# An antibody Fv against the sigma-24 subunit of RNA polymerase

The target was the bacterial RNA polymerase sigma-24 subunit, ECF subfamily.

Target sequence: MCDGPEAGLAHIEAALEQGELANYYLAHSARADMCRRLGRTAEARASYEKALALTQQEPERKFLQERIRQLK

Starting Fv, with heavy and light chains each numbered sequentially: VH: QVQLVESGPGLVQPSQSLSITCTVSGFSHRIEIIHWVRQSPGKGLEWLGVIIAGNITFYNAAFISRLSITKDNSKSQVFFKMNSLQPNDTAVYYCDRVNLGILAMDYWGQGTLVTVSA VL: DVLMTQSPLSLPVSLGDQASISCRSSQTVLDGNGNNYLEWYLQKPGQSPKLLIYKGSNRFYGVPDRFSGSGSGTDFTLKISRVEAEDLGVYYCFQSLGHQQTFGGGTKLEIK

All structures and effects described here were predicted by computer, and none was confirmed by experiment.

## The light-chain loops and heavy CDR-H1

The first variant put isoleucine in place of light Asn33, which hydrogen-bonded to target Asn23, and threonine in place of light Gly98, which grazed target Tyr25, Leu26, Gln57 and Glu60. The pair was computed to be strongly unfavorable, so the starting design remained the incumbent, the best so far. No reliable binding pose emerged. A lost hydrogen bond, crowding at position 98, or both could have been responsible.

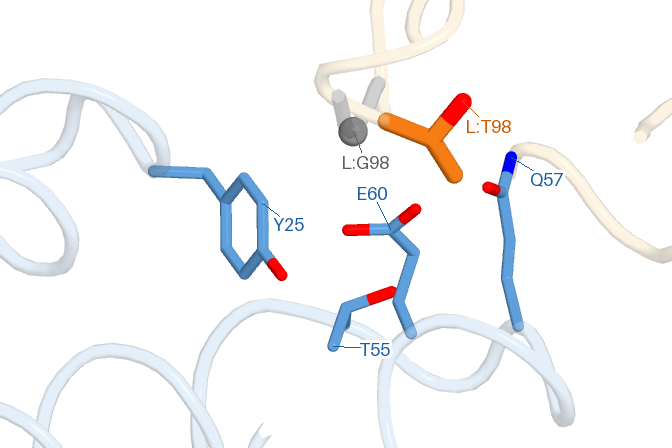
Threonine in place of light Gly98, overlaid on the earlier pose near target Tyr25, Gln57 and Glu60, with the old side chain gray, the new orange and target residues blue. Only one of the repeated predictions is pictured each time, with dashes for its possible hydrogen bonds; the description keeps to bonds found in a majority of the models.

Tryptophan was tried in place of light Tyr37, a CDR-L1 residue that only brushed target Asn23. The change was computed to be favorable and entered the incumbent. Tryptophan packed against target Tyr24, suggesting that its larger ring system reached surface that tyrosine could not.

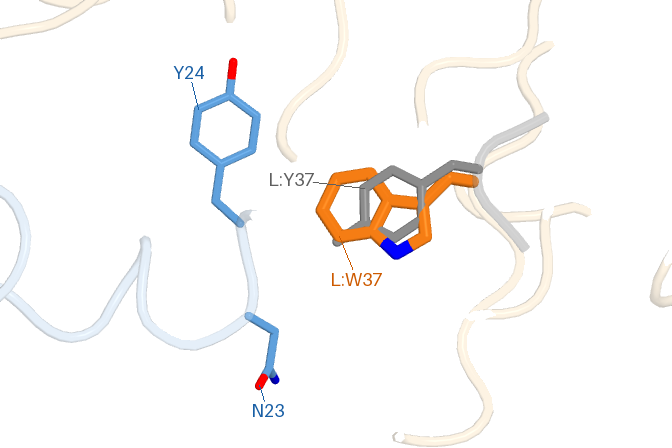
Tryptophan in place of light Tyr37, beside target Asn23 and Tyr24.

Next came leucine in place of heavy Glu32, in faint contact with target Ala15, and aspartate in place of light Asn33, the partner of target Asn23. This variant was computed to be unfavorable and was dropped. Leucine found no steady contact, while aspartate kept the hydrogen bond, packed on target Asn23 and Leu54, and formed a salt bridge with target Lys50. These added contacts did not explain the result.

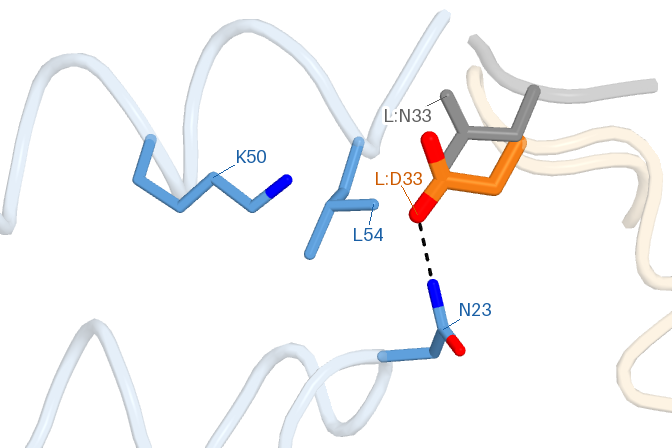
Aspartate in place of light Asn33, with target Asn23, Lys50 and Leu54.

Leucine in place of light Gly98 altered only that CDR-L3 position, which lay just within reach of target Tyr25, Leu26, Gln57 and Glu60. The effect was computed to be strongly unfavorable. As with threonine, no dependable pose was found, so the loop probably needed glycine's small size or backbone freedom.

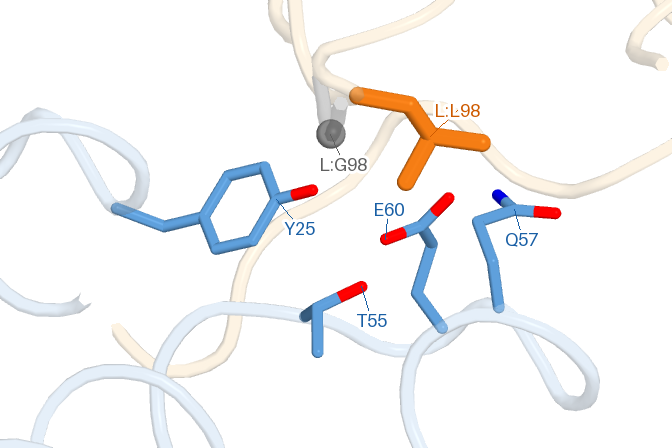
Leucine in place of light Gly98, near target Tyr25, Thr55, Gln57 and Glu60.

Another variant combined valine in place of heavy Ile31, then without steady target contact, and asparagine in place of light Leu97, whose backbone hydrogen-bonded to target Gln57. Computed to be favorable, both changes were carried forward. Asparagine kept that bond, added one to the backbone of target Leu54 and packed on target Thr55. Light Asp31 gained packing on target Leu54, although light Trp37 left target Tyr24. An amide plausibly suited this exposed backbone, but its share was not separated from that of valine, which made no steady contact.

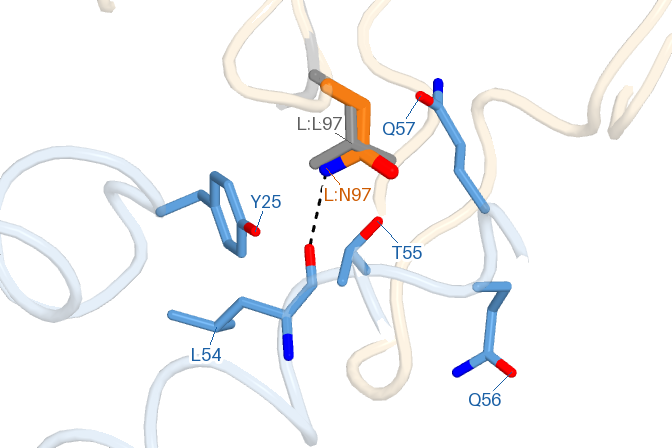
Asparagine in place of light Leu97, alongside target Leu54, Thr55 and Gln57.

## CDR-H2 and the light-chain rim

Valine was introduced in place of heavy Ala53, which rested on target Ile12. It was computed to be about neutral, and the incumbent kept alanine. Valine covered target His11, Ile12 and Ala15 along one helix, but heavy Arg30 lost a salt bridge to target Glu20, perhaps cancelling the gain.

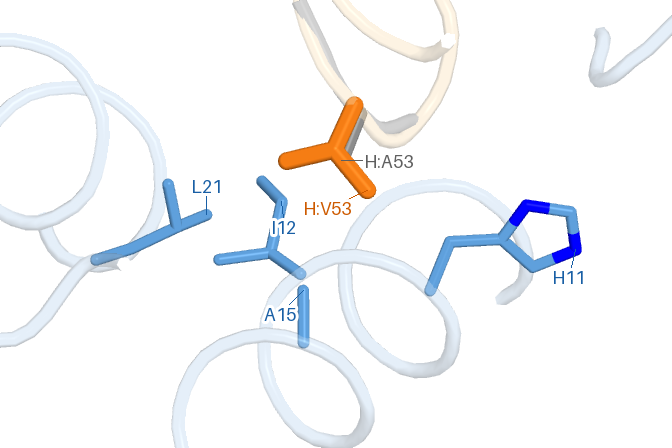
Valine in place of heavy Ala53, with target His11, Ile12, Ala15 and Leu21.

In CDR-L1, phenylalanine in place of light Leu30, which skimmed target Gln56, accompanied serine in place of light Gly32, whose backbone bonded to that of target Ala53. Together they were computed to be strongly unfavorable. Phenylalanine stayed marginal, while serine hydrogen-bonded to the backbone of target Ala53 and Leu54. Light Asp31 lost its packing on target Leu54, and heavy Leu100 its packing on target Glu20, suggesting that local gains had unsettled the wider fit.

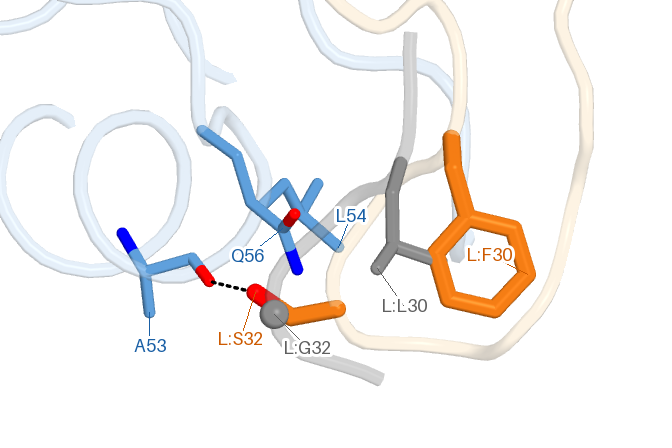
Serine in place of light Gly32 and phenylalanine in place of light Leu30, near target Ala53, Leu54 and Gln56.

## The CDR-L3 site and its surroundings

Leucine went in place of both light Asn35, at the edge of target Asn23, and light His99. The histidine hydrogen-bonded to target Tyr25, Ser29 and Glu60 and packed among target Tyr25, Leu26, Glu60 and Phe63. The combination was computed to be strongly unfavorable and gave no credible pose. Losing histidine was the likelier cause, since a leucine side chain can pack but cannot hydrogen-bond.

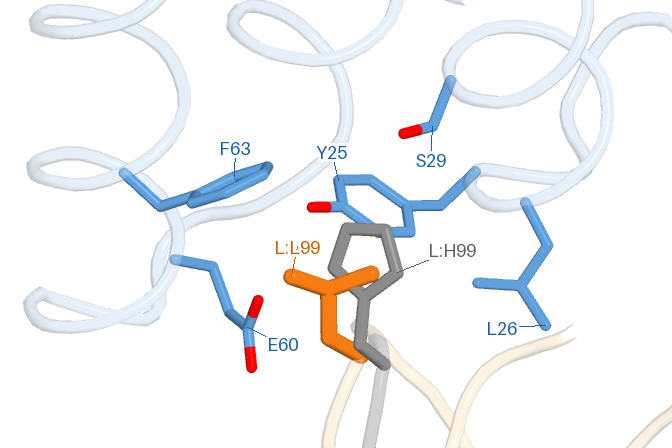
Leucine in place of light His99, among target Tyr25, Leu26, Ser29, Glu60 and Phe63.

Glycine in place of heavy Ile52, which packed on target Leu26, was paired with leucine in place of light Asn97, which engaged target Leu54, Thr55 and Gln57. The outcome was computed to be strongly unfavorable. The Fv adopted a different pose, with glycine scarcely reaching target Leu26 and leucine grazing target Gly19 through Ala22. Removing a hydrophobic contact and a polar one together may have left too little to fix the orientation.

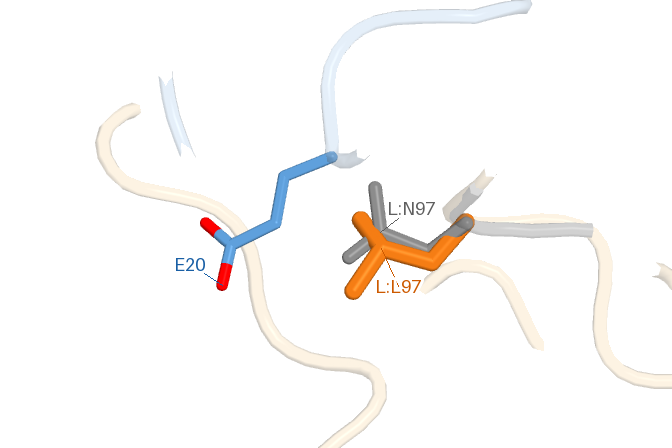
Leucine in place of light Asn97, near target Glu20, with the incumbent overlaid on the variant's pose.

Arginine in place of light Gly32 revisited the backbone contact with target Ala53. This single change was computed to be strongly unfavorable. Arginine bonded backbone to backbone with target Leu54 and packed on target Leu54 and Gln56, but brought its positive charge near target Arg61. As in the serine variant, light Asp31 and heavy Leu100 lost their packing. A side chain here may have displaced the loop, with repulsion an extra cost for arginine.

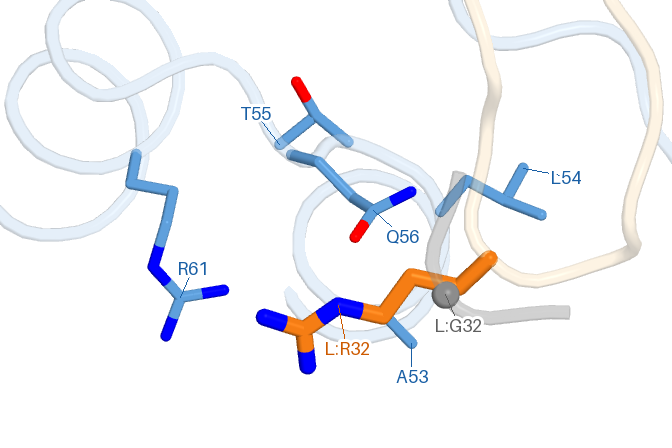
Arginine in place of light Gly32, with target Ala53, Leu54, Gln56 and Arg61.

One variant carried isoleucine in place of heavy Tyr59, which had no steady contact; asparagine in place of light Asp31, which packed on target Leu54; and isoleucine in place of light His99, the partner of target Tyr25, Ser29 and Glu60. The set was computed to be strongly unfavorable, and no pose could be assigned with confidence. An aliphatic residue at 99 again pointed to lost hydrogen bonds, though the other changes could have contributed.

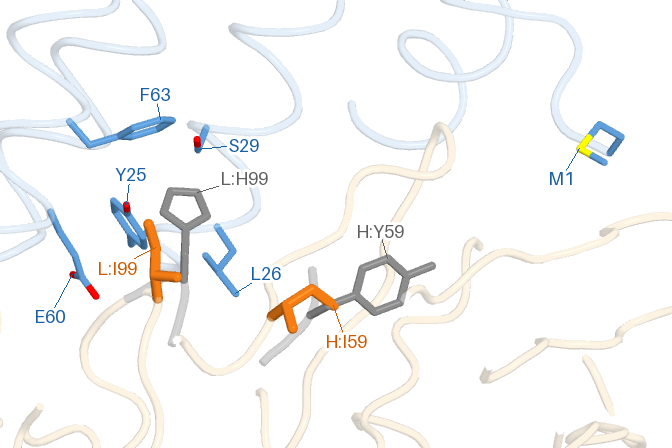
Isoleucine in place of light His99 and heavy Tyr59, with target Met1, Tyr25, Ser29, Glu60 and Phe63.

Two starting residues were then restored: tyrosine in place of light Trp37, now packed on target Asn23, and leucine in place of light Asn97, which lay along target Leu54, Thr55 and Gln57. The double reversal was computed to be strongly unfavorable. Tyrosine hardly reached target Asn23, and leucine held only target Gln57. Light Asp31 also left target Leu54. The result supported the combined value of the larger ring and the amide.

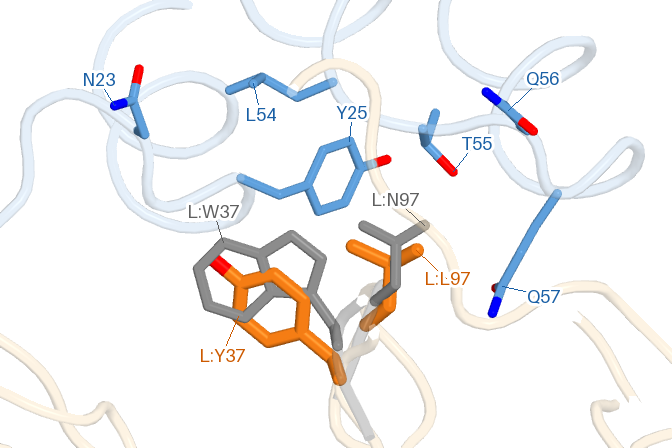
Leucine in place of light Asn97 and tyrosine in place of light Trp37, with target Asn23, Leu54, Thr55 and Gln57.

## The helical face and the loop around target Gln57

Tyrosine in place of heavy Phe58, which packed on target Leu26 and Ala30, came with serine in place of light Thr28, which packed on target Gln56 and bonded through its backbone to target Gln57. The pair was computed to make little difference and was not retained. Tyrosine hydrogen-bonded to target Ser29, Ala30 and Asp33, and serine to target Gln56. Losses elsewhere, including the bond from light His99 to target Tyr25, may have offset these gains.

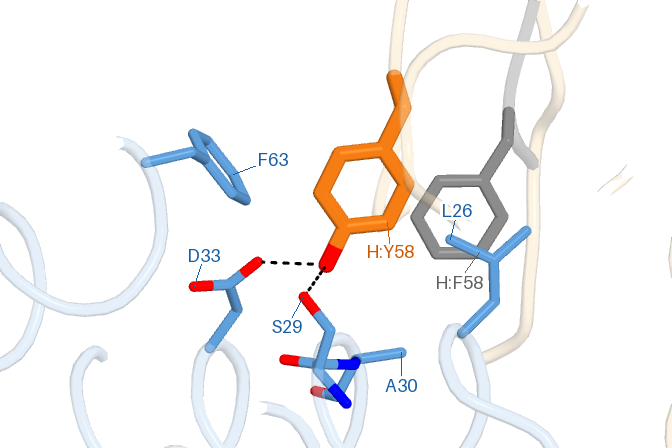
Tyrosine in place of heavy Phe58, with target Leu26, Ser29, Ala30, Asp33 and Phe63.

Arginine was placed at light Asn97, whose amide bonded to the backbone of target Leu54 beside target Thr55. The change was computed to be strongly unfavorable, leaving no trustworthy pose. Arginine can donate hydrogen bonds, but its length and charge probably fitted poorly where compact asparagine, and less well leucine, had been accommodated.

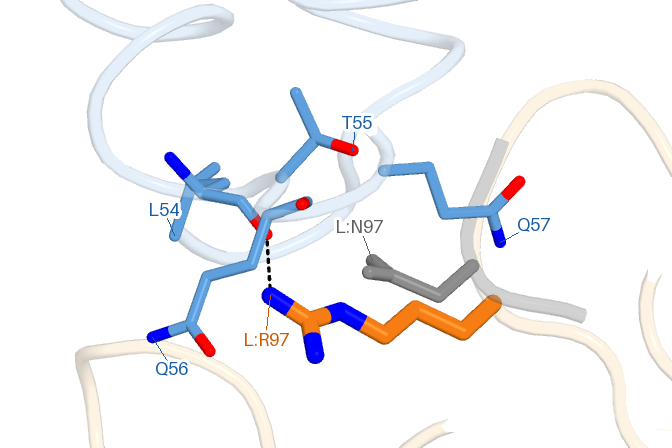
Arginine in place of light Asn97, near target Leu54 through Gln57.

Serine in place of heavy Gly54 added a small side chain where CDR-H2 brushed target Gly8 and His11. It was computed to be strongly unfavorable. Local contacts stayed faint and offered no explanation, but distant light Asn97 lost its hold on target Leu54 and Thr55. An altered loop conformation may have shifted the whole Fv.

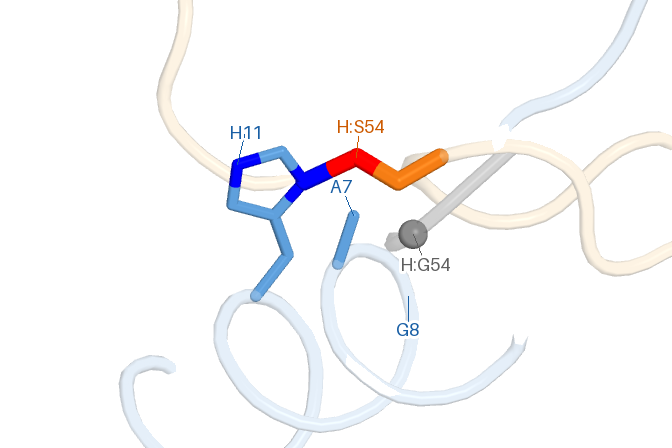
Serine in place of heavy Gly54, near target Ala7, Gly8 and His11.

Valine in place of heavy Ala53, which packed on target Ile12, returned alongside asparagine in place of light Val29, which lacked steady contact, and histidine in place of light Leu30, at the fringe of target Gln56. The three were computed to be favorable and were adopted. Valine again covered target His11, Ile12 and Ala15, while asparagine and histidine merely grazed target Gln57 and Gln56, respectively. New packing joined heavy Ile56 to target Ile12, light Gln27 to target Pro59, and light Asn33 to target Leu54. Because valine alone had been neutral, one or both light changes probably helped, perhaps by repositioning CDR-L1.

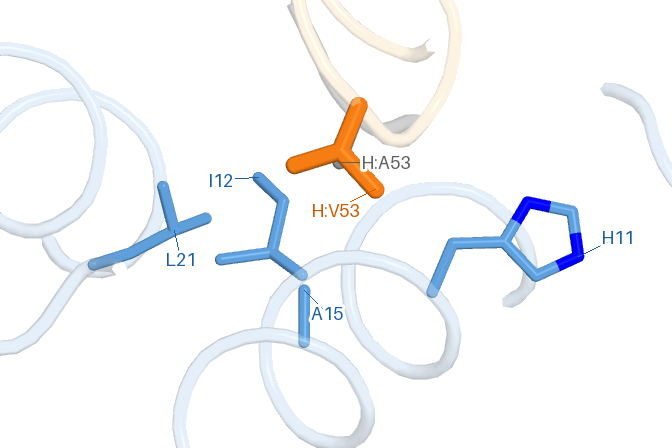
Valine in place of heavy Ala53, beside target His11, Ile12, Ala15 and Leu21.

## The interface as a whole

This last incumbent was the best design, with a confidently modelled interface, and was computed to be far more favorable than the start. It carried heavy Val31 and Val53 and light Asn29, His30, Trp37 and Asn97.

Final Fv: VH: QVQLVESGPGLVQPSQSLSITCTVSGFSHRVEIIHWVRQSPGKGLEWLGVIIVGNITFYNAAFISRLSITKDNSKSQVFFKMNSLQPNDTAVYYCDRVNLGILAMDYWGQGTLVTVSA VL: DVLMTQSPLSLPVSLGDQASISCRSSQTNHDGNGNNWLEWYLQKPGQSPKLLIYKGSNRFYGVPDRFSGSGSGTDFTLKISRVEAEDLGVYYCFQSNGHQQTFGGGTKLEIK

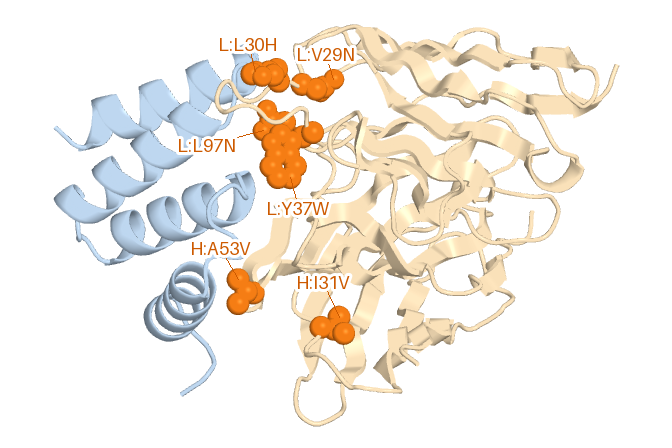
The final complex, with the target pale blue, the binder pale orange and side chains that differ from the start as orange spheres.

The predictions favored hydrophobic heavy-chain residues over the target's helices: Ile52 and Phe58 at target Leu26, and Val53 and Ile56 around target Ile12, with heavy Ile33 and Leu103 covering target Tyr24 nearby. On the light chain they favored a polar ring, His99, between target Ser29 and Glu60; a compact amide, Asn97, along target Leu54 to Gln57; and a large aromatic, Trp37, near target Asn23. Light Gln27, Thr28 and Gln95 supplied further hydrogen bonds around target Gln57.

The predictions argued against replacing light Gly32, light Gly98 or heavy Gly54, against arginine at light 97 or near target Arg61, and, less directly, against aliphatic residues at light 99. Extra hydrogen bonds or a salt bridge did not by themselves ensure better predicted binding.